YbgC is an acyl-CoA thioester hydrolase from Shigella flexneri. The site considered here lies mostly on its beta strands, with a few loop residues and part of a helix. The binder is an antibody Fv, made of VH and VL chains.

Target sequence: MNTTLFRWPVRVYYEDTDAGGVVYHASYVAFYERARTEMLRHHHFSQQALMAERVAFVVRKMTVEYYAPARLDDMLEIQTEITSMRGTSLVFTQRIVNAENTLLNEAEVLVVCVDPLKMKPRALPKSIVAEFKQ

Starting Fv: VH: EVQLVESGAEVKKPGSSVKVSCKASGYTFSTQAIHWVRQAPGQGLEWMGGILPGVGAAYYAQKFQGRVTITADESTSTAYMELSSLRSEDTAVYYCARTRSWFYSKFDVWGQGTTVTVSS VL: QSALTQPASVSGSLGQSVTISCTGTSSNIGGYYAVSWYQQHPGKAPNLMIYEDDRSSGVSNRFSGSKSGNTASLTISGLQAEDEADYYCSSRASVRTWVFGGGTKLTVL

Predicted complex (target, then binder):
Amino acid sequence: MNTTLFRWPVRVYYEDTDAGGVVYHASYVAFYERARTEMLRHHHFSQQALMAERVAFVVRKMTVEYYAPARLDDMLEIQTEITSMRGTSLVFTQRIVNAENTLLNEAEVLVVCVDPLKMKPRALPKSIVAEFKQ
Amino acid sequence: EVQLVESGAEVKKPGSSVKVSCKASGYTFSTQAIHWVRQAPGQGLEWMGGILPGVGAAYYAQKFQGRVTITADESTSTAYMELSSLRSEDTAVYYCARTRSWFYSKFDVWGQGTTVTVSS
Amino acid sequence: QSALTQPASVSGSLGQSVTISCTGTSSNIGGYYAVSWYQQHPGKAPNLMIYEDDRSSGVSNRFSGSKSGNTASLTISGLQAEDEADYYCSSRASVRTWVFGGGTKLTVL
């Protein structure tokens, strides 16, 4: 069993939807990014603190499956886990369910740790590895 | 108390079909993937395919494409694997197993296995 | 033929350590797909032991997983008689397909 599942609530607003009141496909990408940001913050890795240490995460690859639409005013739960770590990279596995516990979306997100001043890969901070490797 | 309980052993003739069931309990059936893995006598584990029940999307190993059909019935929380055109080399134990979704490679719950014997 | 290569057998004495290898490619183990390890006693279903380097609930800390390059390793320390079983690695072969290693029979001497 994986015990590191992080859950983050997102309310769907007008800005997230198209003319039909259905969440636009790109809005899911933003929801996933917010959840990853909040997972890191929950574990004491705020974006501000990471930038001060010359650490940033950039998405190298994202695979998204769209199963059913989210709609205006839905309360979504974004579920996030780190499922792989390598020297300079992390893989997040993420899912979105609605209040009825219907699976709407899922994603696999490969992020690379970079030095934001040089935009070159760098090693994952030892503190992050220690926190999520158990 | 998450469980996967499979249907009973089957004896089949070559050329026929078999349909094995896998009843899930203790979790939300529709949101997690069910996979089918077989094991011939004295051999290793072989992934056959899987389904994400709430979506109905099924995917298959290339070797079994065209011979296997995997389905799910949400009302009974039961997945099915049907293998057609049986041959003697299809004699095996057939397991169902669960992953959290398609992007996970962690089969955390297994059925007890269904022995299928194909003999003439 | 399995896409993941394991030795057919390994052996070790009670109290010793053994390591079981699982070799794949740069597109799975050497890339970004996670590796899992399963123990199977005769007549029983496989049982998840390790996911990457995470032990499944109830699994002894004598079991550990690691990776280097295209090879994942399962290490069992302090061998006990009950550890005698078949061990399988698994990884994704693509976004929606999976593969198992050929299996390794562990004999405890």
């Amino acid at each position: 069993m994986n015990t590191t599942l992080f859950r983050w609530p997102v309310r769907v607003y007008y800005e997230d939807t198209d003319a039909g009141g259905v969440v636009y496909h790109a809005s899911y990408v933003a929801f996933y990014e917010r959840a990853r940001t909040e997972m890191l913050r929950h574990h004491h890795f705020s974006q501000q603190a990471l930038m001060a240490e010359r650490v940033a995460f950039v998405v190298r690859k994202m695979t998204v499956e769209y199963y059913a639409p989210a709609r205006l005013d839905d309360m979504l739960e974004i579920q996030t886990e780190i499922t792989s770590m390598r020297g300079t990279s992390l893989v997040f596995t993420q899912r979105i369910v609605n209040a009825e516990n219907t699976l709407l979306n899922e994603a696999e997100v490969l992020v690379v740790c970079v030095d934001p001043l040089k935009m070159k890969p760098r090693a994952l901070p030892k503190s992050i590895v220690a926190e999520f490797k158990q | 108390e998450v469980q996967l309980v499979e249907s009973g052993a089957e004896v089949k003739k070559p050329g026929s079909s078999v349909k094995v069931s896998c009843k899930a309990s203790g979790y939300t059936f529709s949101t997690q993937a069910i996979h089918w893995v077989r094991q011939a006598p004295g051999q290793g584990l072989e992934w056959m395919g899987g389904i994400l029940p709430g979506v109905g999307a099924a995917y298959y190993a290339q070797k079994f494409q065209g011979r296997v059909t995997i389905t799910a019935d949400e009302s009974t929380s039961t997945a099915y694997m049907e293998l057609s055109s049986l041959r003697s080399e299809d004699t095996a134990v057939y397991y169902c197993a669960r992953t959290r979704s398609w992007f996970y490679s962690k089969f955390d719950v297994w059925g007890q296995g269904t022995t299928v014997t194909v003999s003439s | 033929q399995s896409a993941l290569t394991q030795p057919a057998s390994v052996s070790g004495s009670l109290g010793q350590s053994v390591t079981i290898s699982c070799t794949g490619t740069s597109s799975n183990i050497g890339g970004y797909y996670a590796v899992s390890w399963y123990q199977q006693h005769p007549g029983k279903a496989p049982n998840l032991m390790i996911y990457e380097d995470d032990r499944s609930s109830g699994v002894s800390n004598r079991f550990s997983g690691s990776k280097s390059g295209n090879t994942a390793s399962l290490t069992i320390s302090g061998l006990q008689a009950e550890d005698e079983a078949d061990y399988y690695c698994s990884s994704r072969a693509s976004v929606r397909t999976w593969v198992f290693g050929g299996g390794t029979k562990l004999t405890v001497l």

Every structure and outcome here comes from computation, and none from experiment. Numbering runs sequentially along each chain instead of following an antibody scheme. Binder residues carry a VH or VL label, and unlabelled residues belong to YbgC. Each variant is made from the template, the best design so far.

## Variant 1: Edits in four loops

Problem: What does VH V55->R + VH Y104->H + VL Y32->W + VL V95->Y do to the starting design?

Solution: Predicted affinity falls, and the edits are dropped. Neither the starting Fv nor this variant can be placed reliably on YbgC, so contacts cannot explain the result.

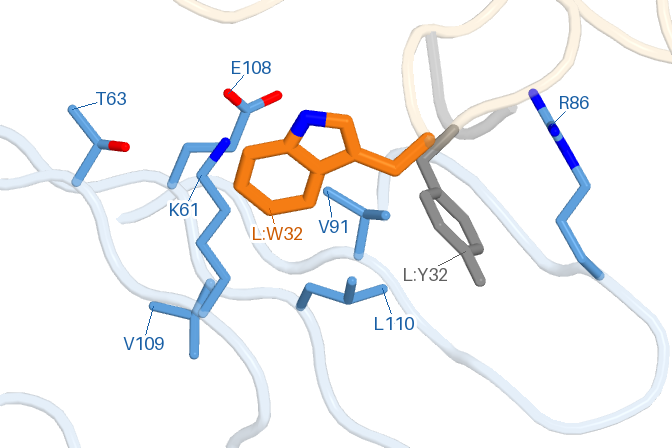
VL Y32->W near K61, E108 and L110, with the old side chain gray, the new one orange and target residues blue. In every panel, a dashed line is a polar contact in that particular model; only those that persist from model to model count as bonds in the text.

## Variant 2: CDR-H3 and the light chain

Problem: How does VH K106->G + VL Y33->R + VL R92->H + VL V95->G fare?

Solution: It is disfavored by the calculation, and the template stays. Two new glycines could loosen the loops, but the binding geometry remains too uncertain to tell.

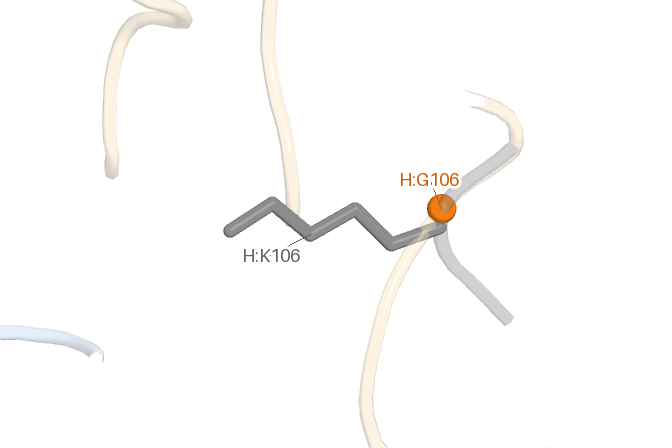
VH K106->G, with the old binder laid onto the new pose and no target residue close enough to draw.

## Variant 3: An amide in CDR-H1

Problem: What follows from VH T31->N alone?

Solution: Predicted affinity rises, and this becomes the template. The Fv now has a credible pose, in which VH N31 makes a backbone hydrogen bond to R95 and also bonds to the backbone of N101. Asparagine's amide reaches farther than threonine's hydroxyl, which may suit this target loop.

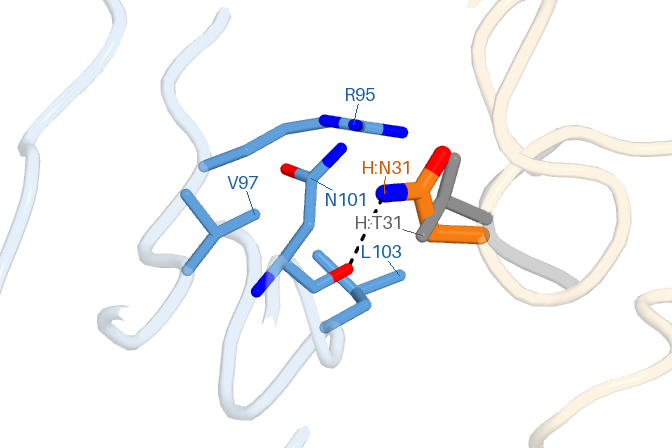
VH T31->N beside R95, V97, N101 and L103.

## Variant 4: A smaller side chain in CDR-H3

Problem: Does VH W102->L help or hurt?

Solution: It is predicted to be damaging and is set aside. Leucine rests against Y67 and E106, which tryptophan only grazed. Elsewhere, however, VH F103 loses its packing on E65 and VL Y32 leaves E108, losses that may outweigh the closer local fit.

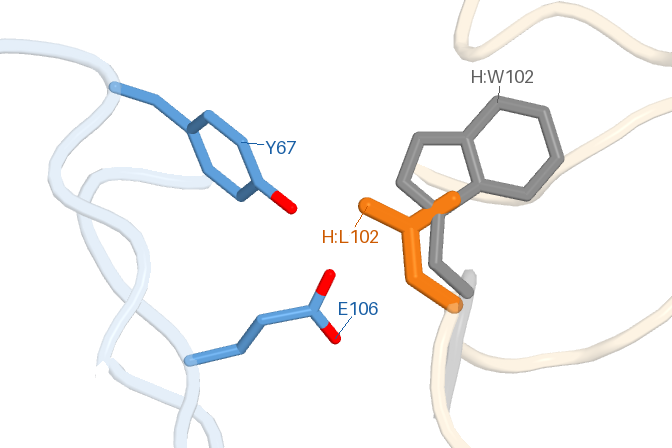
VH W102->L beside Y67 and E106.

## Variant 5: Aliphatic and acidic swaps

Problem: What about VH L52->I + VH W102->L + VH D108->E + VL G31->D?

Solution: Predicted affinity increases slightly, and all four edits enter the template. VH L102 now packs on E65 and makes a backbone hydrogen bond to E106. In CDR-H2, VH I52 keeps L103 but loses Y67. VL D31 retains glycine's backbone bond to R86, and VH E108 has no lasting target contact. Since the leucine alone was disfavored, its value seems to depend on the accompanying edits.

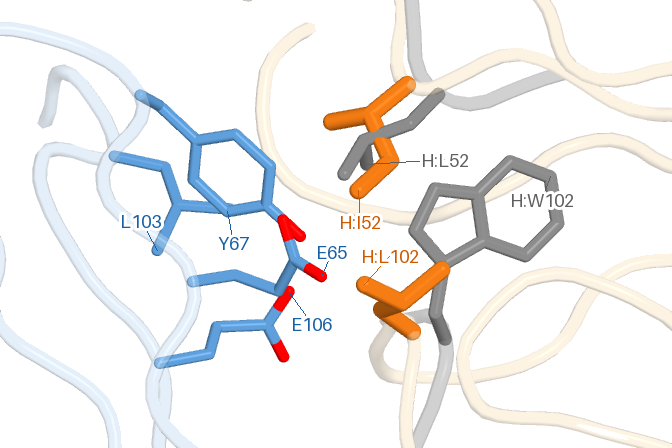
VH L52->I + VH W102->L with E65, Y67, L103 and E106.

## Variant 6: Neutral residues in CDR-L2

Problem: How does the model treat VH S101->Q + VL E52->S + VL R55->M?

Solution: The set is predicted to be tolerated, with no gain, so the template stands. VL M55 nestles against M85, L124 and V129, a good match for its nonpolar chain. Meanwhile, VL S52 gives up the salt bridge to R86, and VH Q101 trades a hydrogen bond to E106 for packing on T93. These changes may cancel.

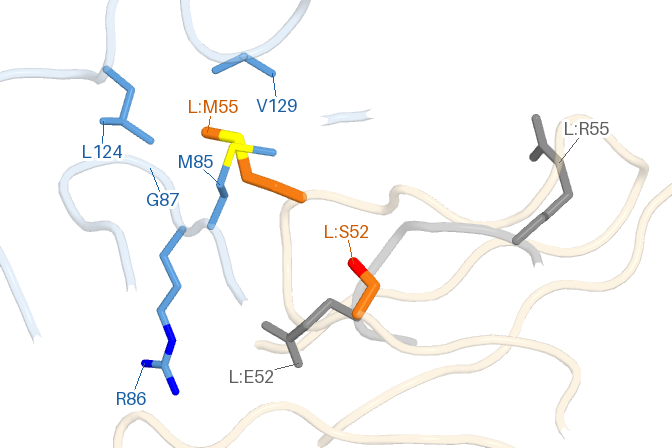
VL R55->M + VL E52->S near M85, R86, L124 and V129, with the old binder laid onto the new pose.

## Variant 7: Glutamates in CDR-L1

Problem: What comes of VH S101->Y + VL G30->E + VL Y32->E + VL R96->H?

Solution: Predicted affinity holds about level, and nothing is kept. VL E32 forms a salt bridge with K61 in place of tyrosine's packing on K61 and L110. VH Y101 hydrogen-bonds to E81, whereas serine bonded to E106, and VL H96 still reaches E65 but without a salt bridge.

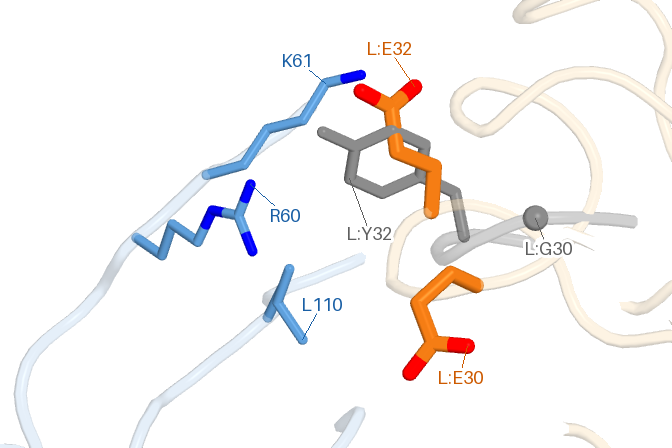
VL Y32->E + VL G30->E with R60, K61 and L110.

## Variant 8: The middle of CDR-H3

Problem: Where does VH R100->K + VH L102->N + VH F103->Y + VL D53->S lead?

Solution: The variant is less likely to bind, by the model, and is dropped. VH K100 preserves the salt bridge to E81, but neither VH N102 nor VH Y103 packs on E65 as before. VL S53 reduces the K133 salt bridge to a hydrogen bond. Asparagine's bonds to Y67 and E106 apparently do not compensate.

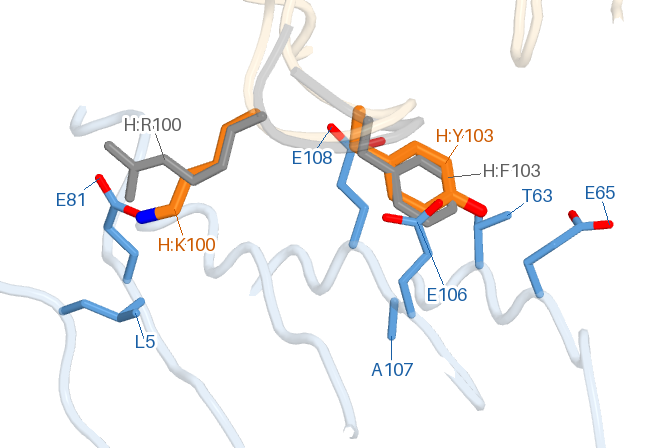
VH F103->Y + VH R100->K with L5, T63, E65, E81 and E106.

## Variant 9: Histidine in CDR-L3

Problem: What does VL R96->H do by itself?

Solution: It is predicted to be tolerated, with little change, and arginine stays. Histidine replaces the salt bridge to E65 with a hydrogen bond and packing, suggesting that this glutamate does not need a fully charged partner.

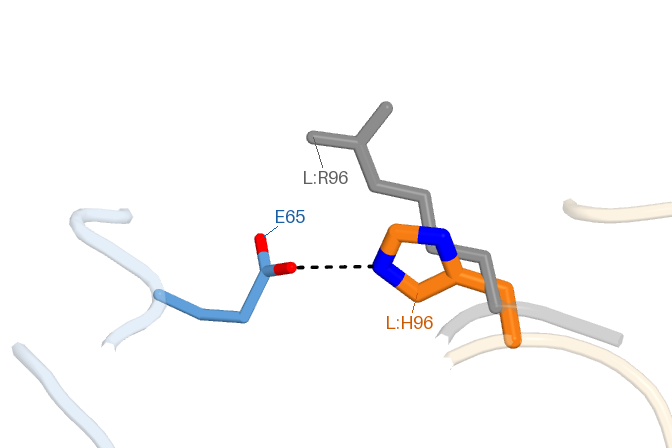
VL R96->H beside E65.

## Variant 10: Changing side-chain lengths

Problem: What is the effect of VH Q32->W + VH V55->M + VL E52->D?

Solution: Predicted affinity falls sharply, and the variant, which has no dependable pose, is discarded. In the template, VH V55 lies against Y67, VL E52 pairs with R86, and VH Q32 has no stable target partner. Added bulk or a shorter acid could be responsible, but these edits cannot be separated.

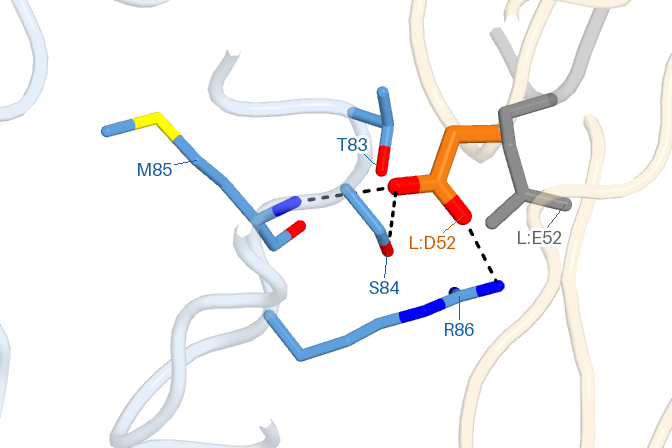
VL E52->D near T83, S84, M85 and R86.

## Variant 11: Moving a branch

Problem: Does VH L102->I make a difference?

Solution: Predicted affinity is about the same, so leucine remains. Isoleucine packs on E65 and E106, though the backbone hydrogen bond to E106 disappears. Either medium-sized aliphatic side chain seems to fit.

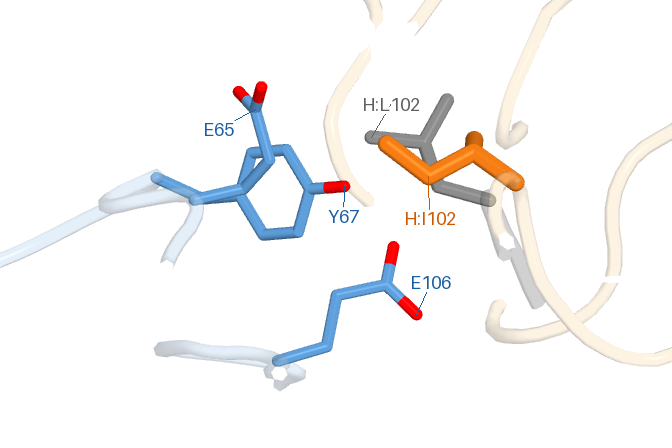
VH L102->I with E65, Y67 and E106.

## Variant 12: Tyrosine, glycine and serine

Problem: How does VH N31->Y + VH S101->G + VL D53->S compare with the template?

Solution: It is disfavored by the calculation and left behind. VH Y31 adds packing on T102 and L103, but VH G101 lacks serine's hydrogen bond to E106, and VL S53 cannot form the K133 salt bridge. Both variants carrying VL S53 lose ground, which hints that the acid matters, although neither isolates it.

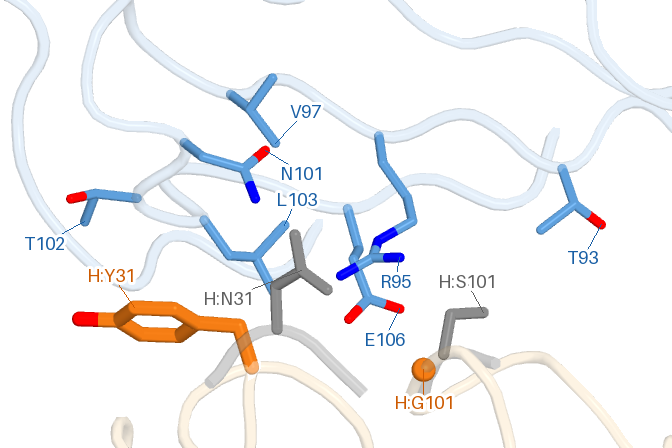
VH N31->Y + VH S101->G with R95, T102, L103 and E106.

## Variant 13: Removing a CDR-H3 charge

Problem: What happens with VH R100->T?

Solution: The edit is predicted to be tolerated but offers no advance, and it is not kept. The E81 salt bridge goes, while threonine makes a backbone hydrogen bond to R95. That charge pair appears dispensable.

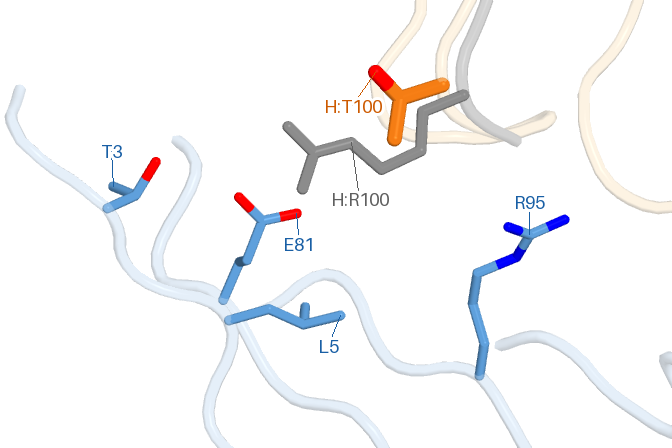
VH R100->T with T3, L5, E81 and R95.

## Variant 14: A ring in CDR-L1

Problem: Which way does VL D31->Y move the prediction?

Solution: Predicted affinity decreases, so aspartate stays. Tyrosine keeps the backbone bond to R86 and adds a hydrogen bond to K61, but neighboring VL Y32 loses its packing on K61. A small acid may suit this basic patch better than a bulky ring.

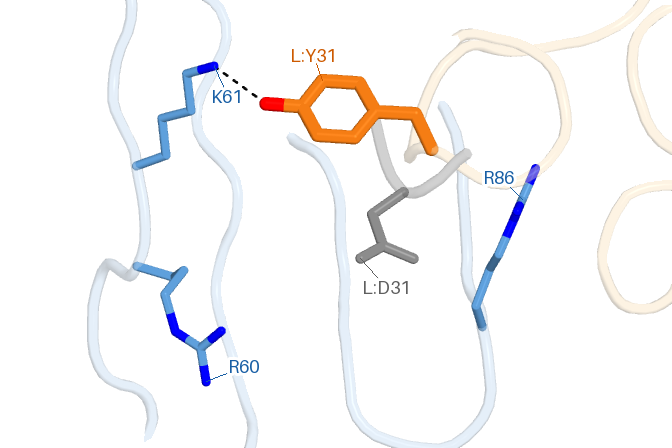
VL D31->Y among R60, K61 and R86.

## Variant 15: An amide and two hydroxyls

Problem: What does VH S30->Q + VH F103->Y + VL E52->S bring?

Solution: It is predicted to be severely damaging and is rejected, with no trustworthy pose remaining. In the template, VH F103 lies across T63, E65, E106, A107 and E108, while VH S30 makes no steady contact. VL S52 appeared in a tolerated set, whereas both sets containing VH Y103 are disfavored. The added ring hydroxyl is therefore a suspect, though never tested alone.

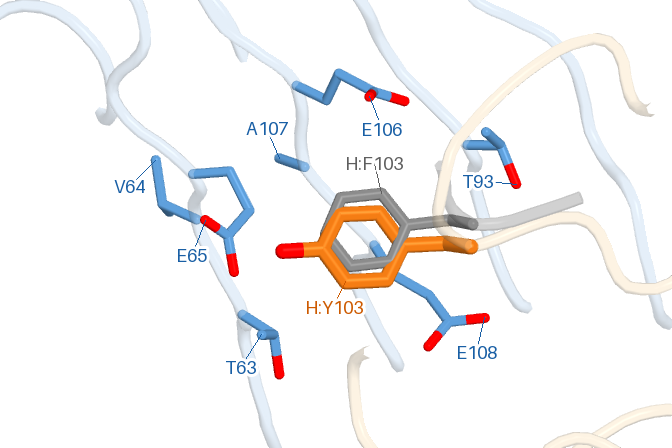
VH F103->Y with T63, E65, E106, A107 and E108.

## Variant 16: Small residues in CDR-H1 and CDR-H2

Problem: How does VH Q32->S + VH A33->V + VH A58->T turn out?

Solution: Predicted affinity rises greatly, and this becomes the template. None of these positions steadily touches YbgC before or after, so direct contacts do not explain the gain. Elsewhere, VL D31 gains a salt bridge to R60 and VL R96 packs on E65, while CDR-H3 loses hydrogen bonds to E106 and E81. Together, the edits may adjust how the loops sit.

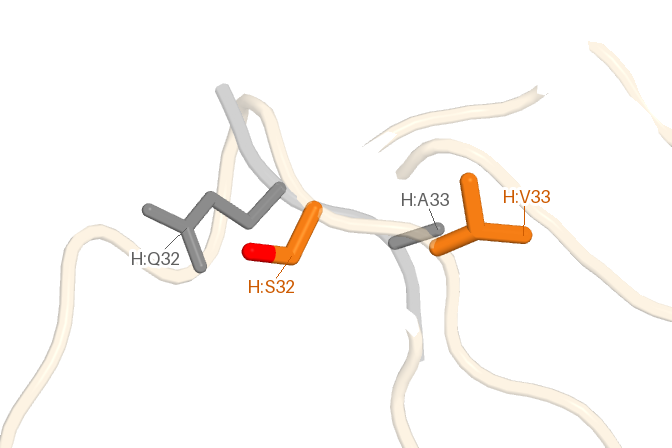
VH Q32->S + VH A33->V, with no target residue close enough to draw.

## Variant 17: Revisiting starting residues

Problem: What results from VH N31->T + VH L102->W + VL D31->G + VL V95->I?

Solution: Predicted affinity falls steeply, and the template is unchanged. VH T31 bonds to R95 but loses N101. VH W102 only brushes Y67 and E106, giving up leucine's packing on E65 and its backbone bond. VL G31 forfeits the R60 salt bridge, while VL I95 still rests on T63. The contacts point toward the three reversions as the likelier cause.

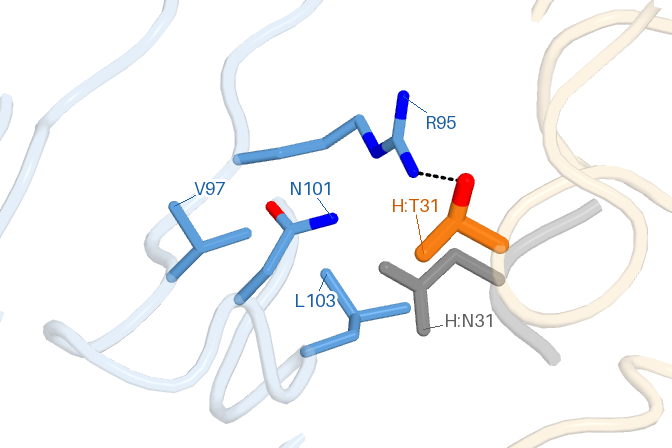
VH N31->T beside R95, V97, N101 and L103.

## Variant 18: Tryptophan and two glycines

Problem: What does the model make of VH L102->W + VL D31->G + VL V95->G?

Solution: The set is disfavored by the calculation and is not adopted. VH W102 keeps the backbone bond to E106 but loses E65. Neither glycine holds a target contact, so the links from these positions to R60, R86 and T63 vanish, which plausibly contributes.

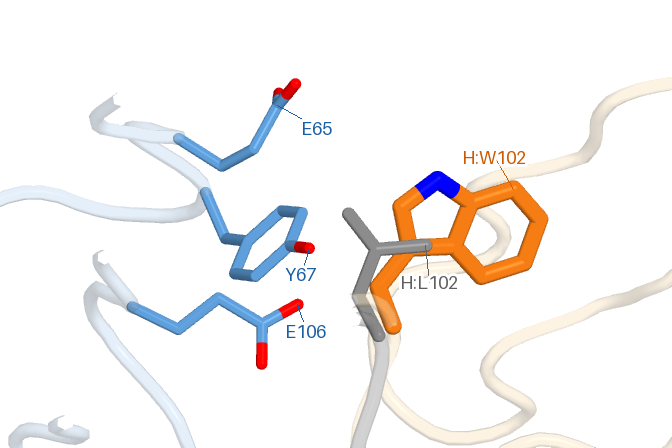
VH L102->W with E65, Y67 and E106.

## What YbgC wants from a binder

The best design is variant 16, which carries VH T31->N + VH Q32->S + VH A33->V + VH L52->I + VH A58->T + VH W102->L + VH D108->E + VL G31->D. Its predicted affinity is far above that of the start, and its interface is modelled with moderate confidence.

Final Fv: VH: EVQLVESGAEVKKPGSSVKVSCKASGYTFSNSVIHWVRQAPGQGLEWMGGIIPGVGATYYAQKFQGRVTITADESTSTAYMELSSLRSEDTAVYYCARTRSLFYSKFEVWGQGTTVTVSS VL: QSALTQPASVSGSLGQSVTISCTGTSSNIGDYYAVSWYQQHPGKAPNLMIYEDDRSSGVSNRFSGSKSGNTASLTISGLQAEDEADYYCSSRASVRTWVFGGGTKLTVL

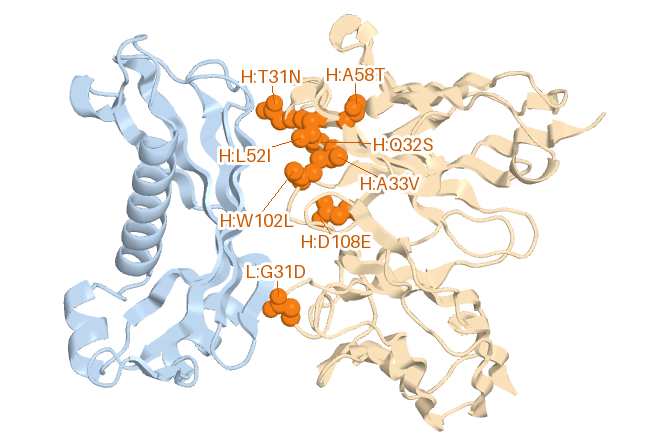
The whole final complex, with the target pale blue, the binder pale orange and side chains that differ from the start as orange spheres.

The predictions favor nonpolar and aromatic packing across the strands. VH F103 spans T63, E65 and E106 through E108, with leucine or isoleucine beside it at VH 102. VH Y104 covers E81 and T83, VL Y32 covers K61, E108 and L110, and VL V95 meets T63. VH I52 and VH V55 both rest on Y67.

Around that packing, the model favors asparagine at VH 31 for R95 and N101, and light-chain acids facing basic residues: VL D31 with R60, VL E52 with R86, and VL D53 with K133. VL R92, VL R96 and VH R100 pair with E108, E65 and E81 respectively, although histidine is tolerated at VL 96 and threonine at VH 100. Away from the contacts, VH S32, VH V33 and VH T58 are favored as a group.

The predictions argue against tyrosine at VL 31. Less certainly, because the edits came in combinations, they also disfavor tyrosine at VH 103, serine at VL 53, tryptophan at VH 32, and glycine in place of side chains that touch the target.